# Editing a minibinder against a methylesterase/glutaminase

A strand tyrosine, offering both its ring and its backbone to a partner, marked the binding site on the target, protein-glutamate methylesterase/protein-glutamine glutaminase. Nearby lay a helix with a hydrophobic face and charged flanks.

Target sequence: MAEANIMIVEDEVLFAKDLKDLLESWGYTVPALVSTGEEAIEKAGEMKPDLVLMDIVLKGGMDGIESADLIRTRFKIPVVYLTAYADDETVQRAKITEPYGYVLKPLEERDLHVTLEIALYMYAKYGVRTKEN

Starting binder, 86 residues: DDDEDESAKAFLRGQKRKLSKIVSELFNSDDDDDDDDDDDDLIDRLTDIRSDLMRFDTNSRYFRVRRRMMLDNISMLIAFLAAHLQ

Backbone model:
């Protein structure tokens, strides 16, 4: 088990609260729940969480993939995506940003837990990946 | 409700448990163990999980979508471990 501060970016309030409760039950700390890509960038810069759990589809102007790429490149914070049962095009766009993993909705707890642990391990060992990787 | 979906879910739960155990070993290993030998064994175990995912015979769309997710995530971990051995 790794201790970590994980920021959640999700525009569905009840789902975001369920995610927070779940992560806390595993021993993580969730210092922020945000609902837009723009807010995620601001909060990531302020709080410097260990990982950002980012819904790919967000309401507003900036989608989660755009937000995650900026958070990764500006702040060197690993990102794991949440995605609805998305088509191949959406998954391929997300993979180009070189995330530390992704988890499909509807959420299965073991998928999320394992993916977060992998991401935190990879970050601790190797830092944030760049385009050259 | 599809019986094939339930069979695929059960198979995936088994593979997820194997993966979770590997990750737990990565975080909880003692420093006095030889990590280089353990990394080779972990890559073999991850590769076995990938092979089992590729070979599971089902028509379940639920499985095909979730397999892609697991294959992608496992491949990223294998690449990190292999690079660490370099």
């Amino acid at each position: 088990m790794a201790e970590a501060n994980i920021m959640i970016v999700e525009d569905e309030v009840l789902f975001a609260k369920d995610l927070k409760d779940l992560l806390e039950s595993w021993g993580y700390t969730v210092p922020a729940l945000v609902s837009t890509g723009e807010e995620a960038i601001e909060k990531a810069g302020e709080m410097k969480p260990d990982l950002v759990l980012m819904d790919i589809v967000l309401k507003g102007g900036m989608d989660g993939i755009e937000s995650a790429d900026l958070i990764r490149t500006r702040f060197k914070i690993p990102v794991v995506y949440l995605t609805a049962y998305a088509d191949d095009e959406t998954v391929q766009r997300a993979k180009i940003t070189e995330p530390y993993g992704y988890v499909l909705k509807p959420l299965e707890e073991r998928d999320l837990h394992v993916t977060l642990e992998i991401a935190l391990y990879m970050y601790a060992k190797y830092g944030v990946r760049t385009k050259e990787n | 409700d599809d019986d094939e979906d339930e069979s695929a879910k059960a198979f995936l739960r088994g593979q997820k448990r194997k993966l979770s155990k590997i990750v737990s070993e990565l975080f909880n290993s003692d420093d006095d163990d030889d990590d280089d030998d353990d990394d080779d064994d972990l890559i073999d175990r991850l590769t076995d999980i990938r092979s089992d995912l590729m070979r599971f015979d089902t028509n379940s769309r639920y499985f095909r979508v979730r397999r892609r997710m697991m294959l992608d995530n496992i491949s990223m971990l294998i690449a990190f471990l292999a690079a660490h051995l370099q």

The binder's first helix lay against target Val114, Ile118 and Tyr121, while its third crossed the strand carrying target Tyr102. Each candidate was made by editing the parent, the best binder so far. All structures and outcomes were model predictions, untested by experiment.

## p.Ser20Ala, p.Asp72Phe, p.Asn73Ser

These edits were modeled together and appeared to impair binding. Binder Phe72 still packed against target Lys95 and Tyr102 but lacked aspartate's salt bridge and hydrogen bond. The shorter Ser73 lost its bond to the target Tyr102 backbone, while Ala20 remained peripheral. Either polar loss could have mattered.

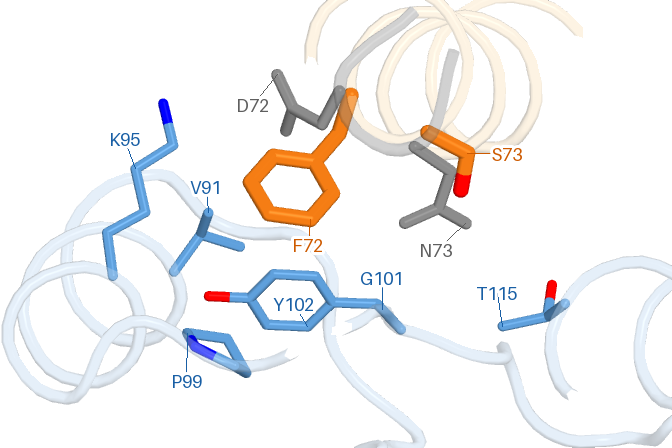
Edits p.Asp72Phe and p.Asn73Ser near target Lys95 and Tyr102, with old side chains gray, new ones orange and target residues blue. Here and below, any dashes link polar atoms that lie close in one sampled model; the text follows the consensus of the predictions, so the two can differ.

## p.Val65Ile, p.Arg68Phe, p.Asp72Leu

This candidate was logged as far looser than the parent in prediction, with no reliable placement. In the parent, binder Val65 touched target Tyr85 and Leu104, while Arg68 and Asp72 paired with target Asp88 and Lys95. Hydrophobic replacements plausibly suited those charges poorly.

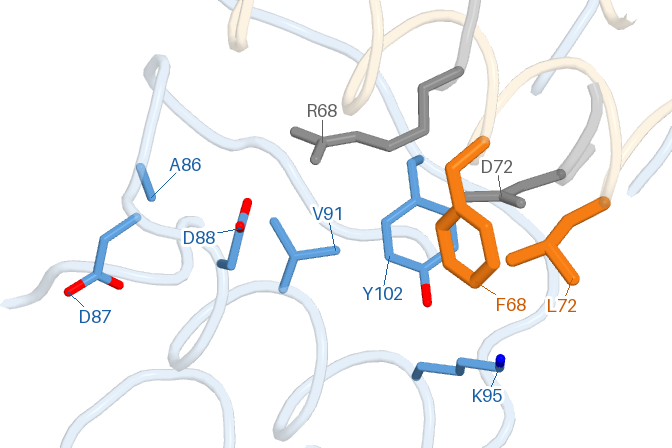
Edits p.Arg68Phe and p.Asp72Leu near target Asp88, Lys95 and Tyr102.

## p.Val23Asn, p.Tyr62Lys, p.Asn73Ser

All told, this variant was predicted to bind far more weakly, and its pose was uncertain. It made the binder's hydrophobic contact with target Ile118 polar and replaced the hydrogen-bond partners of target Glu108 and Tyr102. These effects could not be separated.

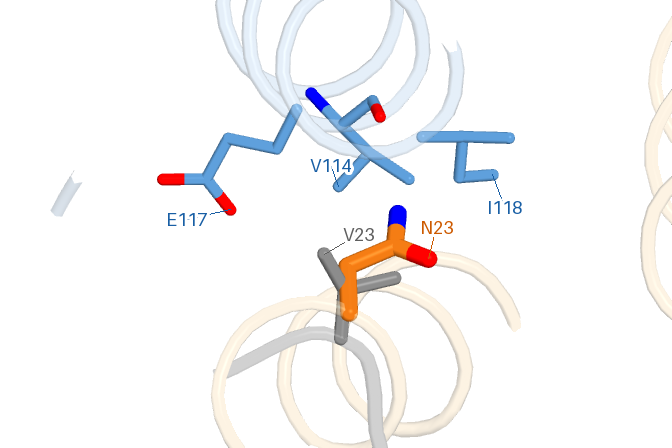
Edit p.Val23Asn, laid onto the parent's pose, near target Val114 and Ile118.

## p.Lys16Arg, p.Arg61Tyr, p.Phe80Trp

Modeled together, these edits appeared to leave binding about unchanged, so the parent stayed. Binder Arg16 kept the salt bridge to target Asp111 but not Glu108, and Tyr61 left target Tyr85. Binder Trp80 retained target Met122 and Arg129 while losing Tyr100 and Tyr126. The contacts did not explain this tolerance.

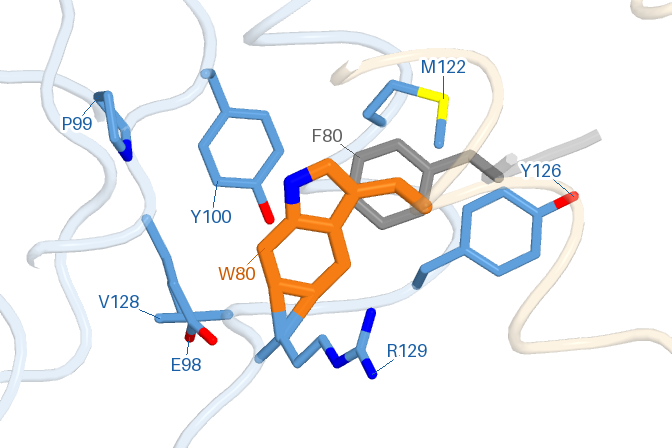
Edit p.Phe80Trp near target Tyr100, Met122 and Arg129.

## p.Phe27Lys, p.Arg66Gln, p.Met76Leu

The computed outcome was a binder likely looser than the parent. Its Lys27 traded packing on target Tyr121 for a salt bridge with Glu117. Binder Gln66 lost arginine's bonds to the target backbone and Asp111, and Leu76 slipped off target Tyr100. The new charge pair apparently could not compensate.

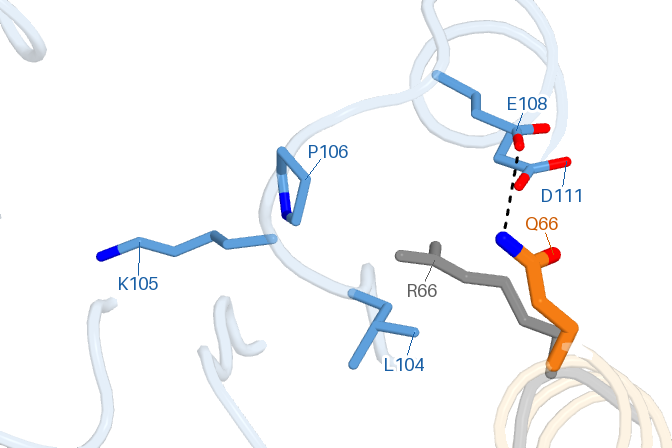
Edit p.Arg66Gln near target Leu104, Pro106 and Asp111.

## p.Arg66Tyr, p.Asn73Lys, p.His84Ile

Overall, this variant was expected to bind far more weakly, and no dependable complex emerged. Binder Arg66 and Asn73 had hydrogen-bonded to the target backbone, and His84 had rested on target Tyr126. Disrupted backbone recognition was one possible cause.

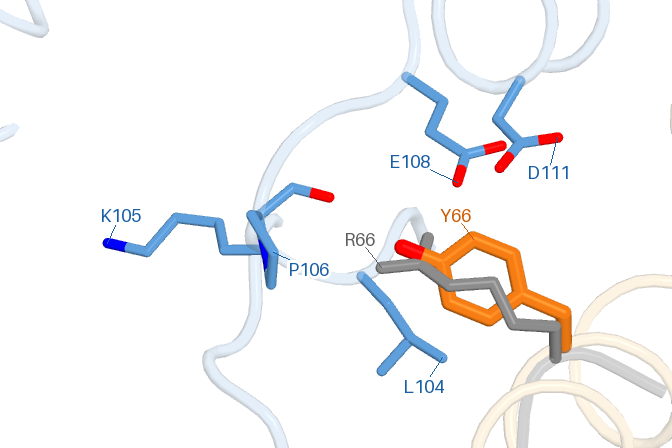
Edit p.Arg66Tyr, laid onto the parent's pose, near target Leu104 and Asp111.

## p.Tyr62Thr

What was modeled here was p.Tyr62Thr, and it appeared to impair binding. This binder loop position lost its hydrogen bond to target Glu108, probably because threonine was too short. Binder Arg66 picked up that glutamate, but packing by binder Met69 and Asp72 thinned.

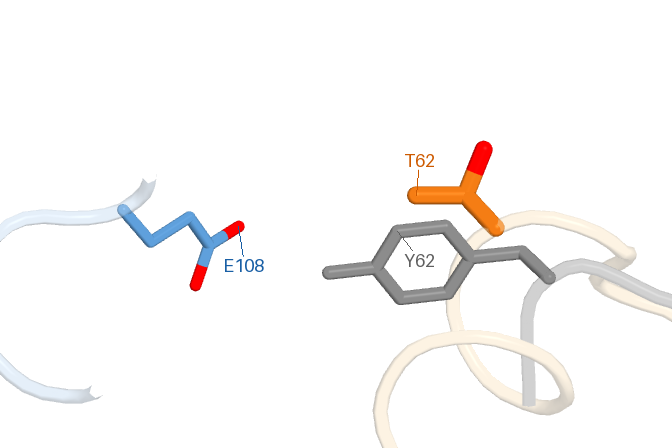
Edit p.Tyr62Thr near target Glu108.

## p.Phe80Leu

The prediction for p.Phe80Leu was looser binding than the parent's. Late in the binder's third helix, phenylalanine had spanned target Tyr100, Met122, Tyr126 and Arg129, whereas leucine reached only Met122. Although neighboring binder residues gained packing, the broad ring seemed to cover this patch better.

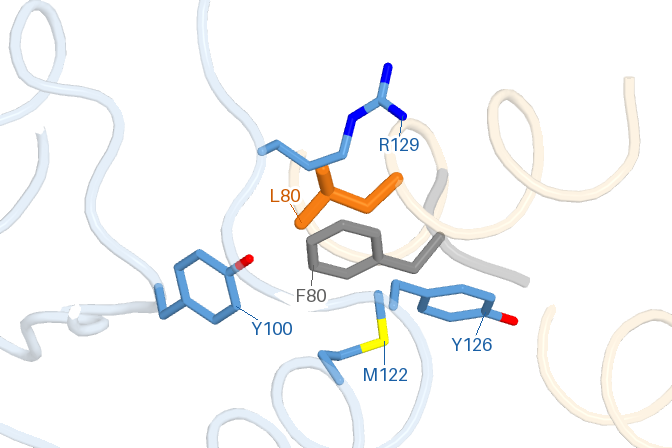
Edit p.Phe80Leu near target Tyr100, Met122 and Tyr126.

## p.Phe27Glu, p.Arg68Glu, p.Met69Ser

All told, this variant was predicted to bind about as well as the parent and was not kept. Binder Glu27 faced the like charge of target Glu117, Glu68 lost the bridge to target Asp88, and Ser69 covered less of the strand. New salt bridges from binder Asp39 and Arg66 to target Lys125 and Glu108 may have offset this.

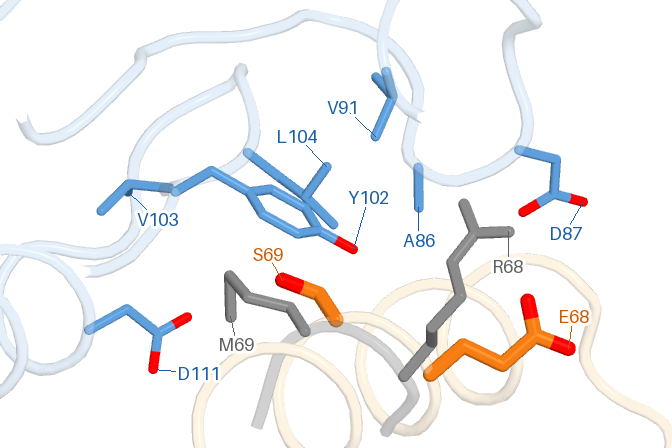
Edits p.Met69Ser and p.Arg68Glu near target Tyr102 and Leu104.

## p.Asn28Lys, p.Arg66Lys, p.Asp72Val

In the model, these edits appeared to impair binding severely, leaving the pose unresolved. Binder Asn28 had made no steady contact. Valine could not reproduce Asp72's pairing with target Lys95, and lysine offered fewer hydrogen-bond donors than Arg66, so both were plausible contributors.

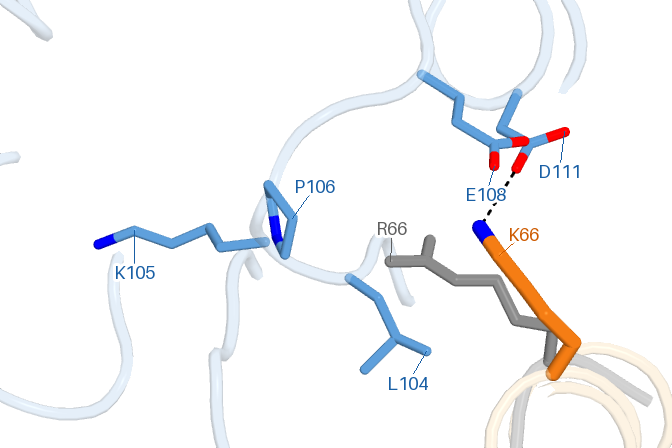
Edit p.Arg66Lys near target Leu104, Pro106 and Asp111.

## p.Asn73Phe

This candidate was logged with far looser predicted binding and no trustworthy pose. Binder Asn73 had hydrogen-bonded to the backbone of target Tyr102. A phenyl ring could not make that bond and probably crowded the strand.

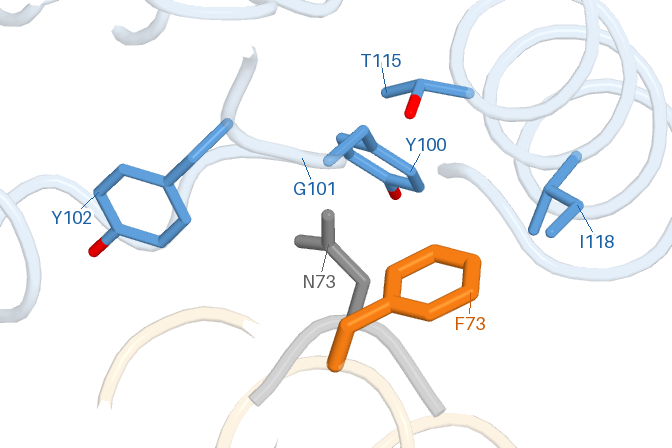
Edit p.Asn73Phe near target Gly101, Tyr102 and Ile118.

## p.Leu19Glu

The p.Leu19Glu variant was predicted to bind far more weakly and could not be placed reliably. Leu19, on the binder's first helix, had rested against target Val114. Burying a carboxylate there would likely have stripped its water without supplying a partner.

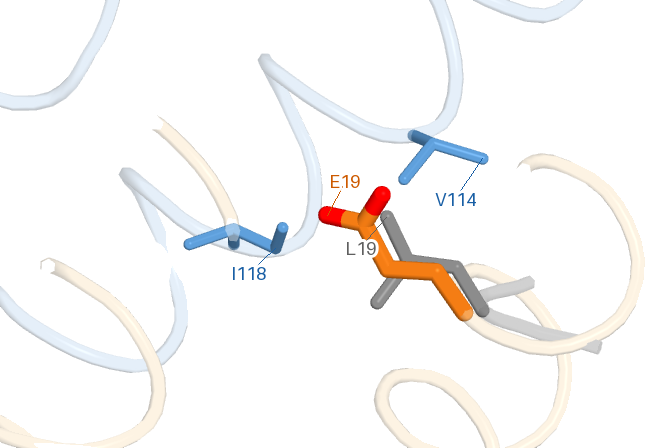
Edit p.Leu19Glu, laid onto the parent's pose, near target Val114 and Ile118.

## p.Arg61Phe, p.His84Leu

This pair, when modeled, appeared to impair binding greatly and gave no convincing arrangement. Binder Arg61 and His84 had touched target Tyr85 and Tyr126, respectively. Both polar side chains became hydrophobic, but the old contacts did not explain so large a drop.

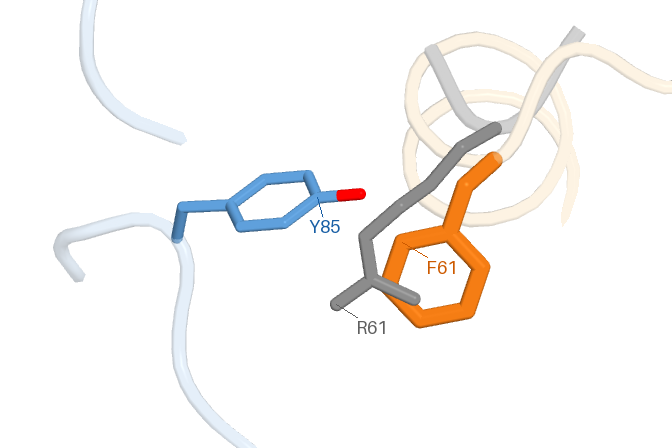
Edit p.Arg61Phe, laid onto the parent's pose, near target Tyr85.

## p.His84Gln

The computed outcome was a binder likely tighter than the parent, and p.His84Gln was carried forward. Glutamine gave up the packing and backbone hydrogen bond with target Tyr126, only grazing Tyr121, Lys125 and Arg129. Binder Arg66 switched its salt bridge from target Asp111 to Glu108. These changes did not clearly explain the gain.

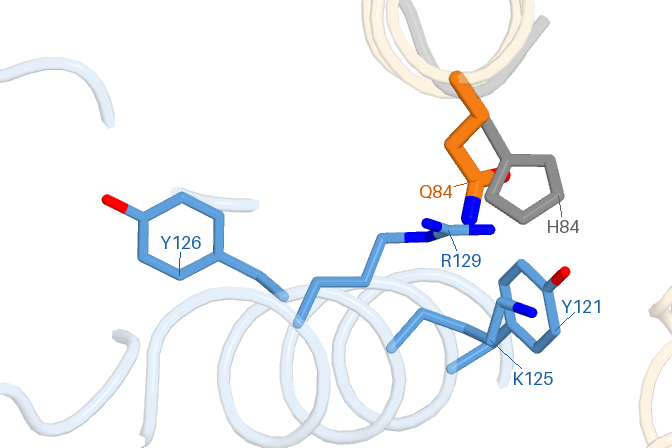
Edit p.His84Gln near target Tyr121, Lys125 and Tyr126.

## p.Lys16Arg

All told, the p.Lys16Arg variant was predicted to bind more weakly. On the binder's first helix, lysine had bridged target Glu108 and Asp111, whereas arginine bridged only Asp111. Binder Arg66 also lost its bridge to target Glu108, suggesting a cost to leaving that charge unpaired in this parent.

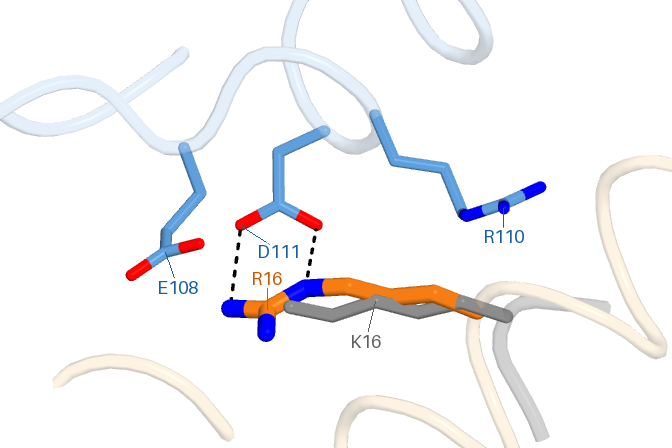
Edit p.Lys16Arg near target Glu108, Arg110 and Asp111.

## p.Lys16Arg, p.Asp52Asn

Modeled as a pair, these edits appeared to impair binding. Position 52, on the binder's second helix, had no steady target contact before or after. The bridges to target Glu108 vanished again, as did binder Arg66's bond to the target Pro106 backbone.

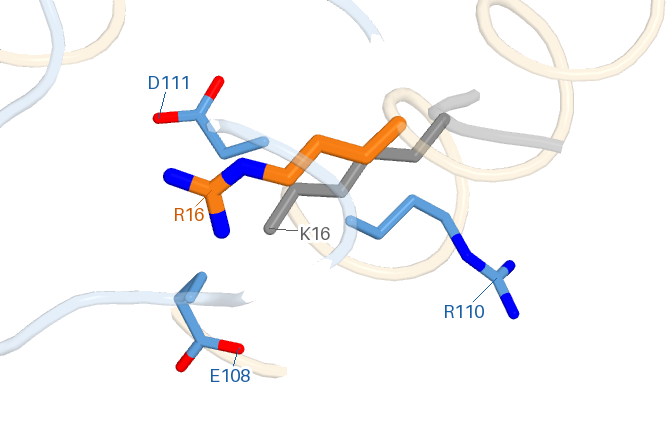
Edit p.Lys16Arg beside target Glu108 and Asp111.

## p.Phe27Trp, p.Val65Pro, p.Met70Leu

This candidate was logged with tighter predicted binding and became the parent. Binder Trp27 kept the packing on target Ala2, Leu120 and Tyr121 and added hydrogen bonding to Glu117, which phenylalanine's ring could not offer. Binder position 65 shifted from target Tyr85 and Leu104 to Ala86, while Leu70 stayed off the interface. Tryptophan was a plausible contributor, though never isolated.

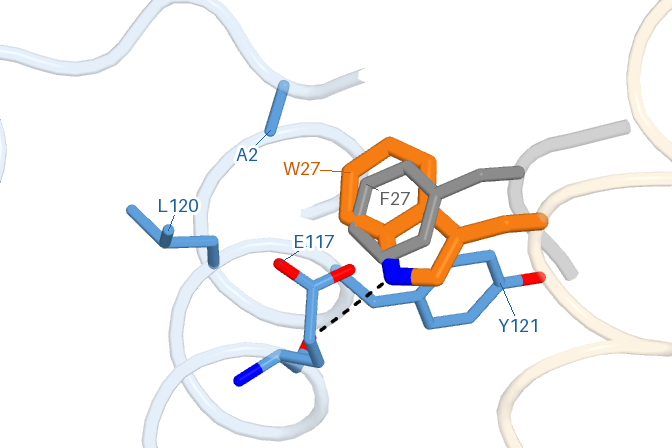
Edit p.Phe27Trp near target Glu117, Leu120 and Tyr121.

## p.Pro65Asp, p.Phe80Leu

Overall, this variant was expected to bind more weakly. Binder Asp65 lost proline's packing on target Ala86. Binder Leu80 kept target Met122 and gained Tyr100 but lost Tyr121 and Lys125. This echoed the earlier leucine result, although aspartate could also have contributed.

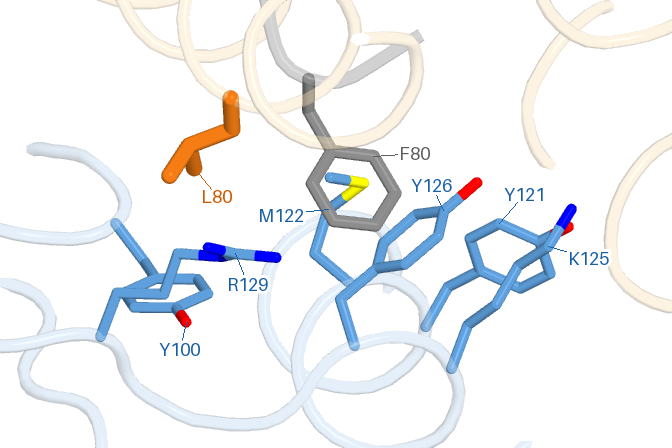
Edit p.Phe80Leu near target Tyr121, Met122 and Lys125.

## p.Lys16Arg, p.Leu81Met

These edits were modeled together and appeared to enhance binding, so both were kept. Binder Arg16 again bridged only target Asp111, and Met81 lost leucine's glancing touch on target Tyr121. Elsewhere, binder Asp30, Pro65 and Met76 gained packing on target Lys125, Leu104 and Tyr100, respectively. Since arginine alone had fared worse earlier, the gain may have depended on Met81 or on the changed parent.

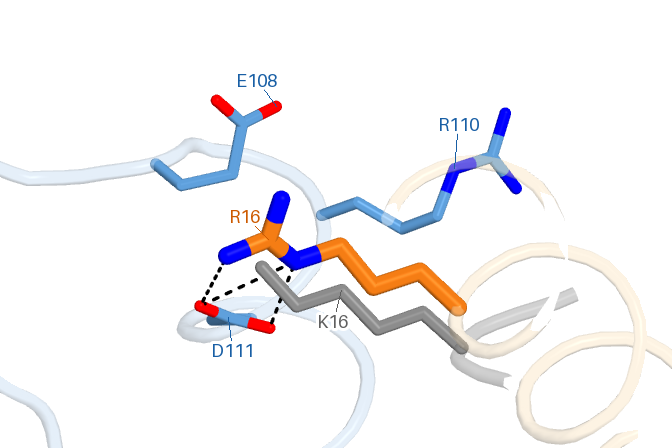
Edit p.Lys16Arg with target Glu108, Arg110 and Asp111.

## The resulting design

The last candidate was the best overall, predicted to bind far better than the start. It carried p.Lys16Arg, p.Phe27Trp, p.Val65Pro, p.Met70Leu, p.Leu81Met and p.His84Gln.

Final sequence: DDDEDESAKAFLRGQRRKLSKIVSELWNSDDDDDDDDDDDDLIDRLTDIRSDLMRFDTNSRYFRPRRRMLLDNISMLIAFMAAQLQ

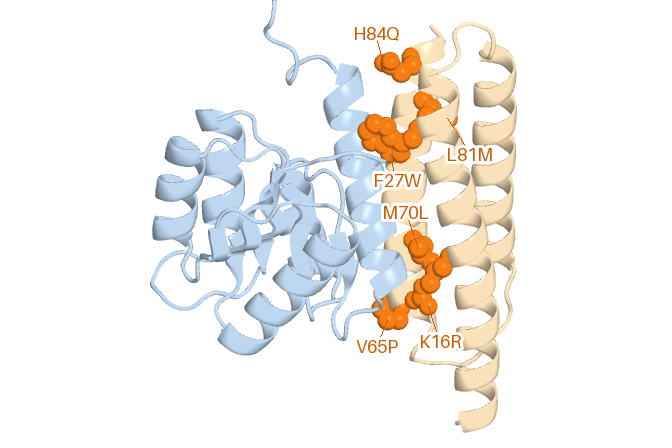
The final complex, with the target pale blue, the binder pale orange and side chains differing from the start as orange spheres.

## What the predictions favored

On the binder's first helix, the predictions favored hydrophobic residues at 19, 23 and 26 against target Val114, Ile118 and Tyr121, with a positive residue at 16 beside target Asp111. The best design also used Trp27 to combine packing with a hydrogen bond to target Glu117, and Asp30 to pair with target Lys125.

On the third helix, they favored a compact amide at 73 for the target Tyr102 backbone, an acid at 72 for target Lys95, and an aromatic ring at 80 over target Met122. Binder Met69, Met76 and Leu77 supplied packing and Arg68 paired with target Asp88, although 68 and 69 tolerated change in one combination. Glutamine was preferred to histidine at 84, and tyrosine to threonine at loop position 62.

The clearest things to avoid, each tested alone, were a negative charge at 19, a bulky ring at 73 and leucine at 80. Every candidate replacing binder Arg66 or Asp72 also fared worse, though always alongside other edits, and Arg66 had no steady contact in the final complex.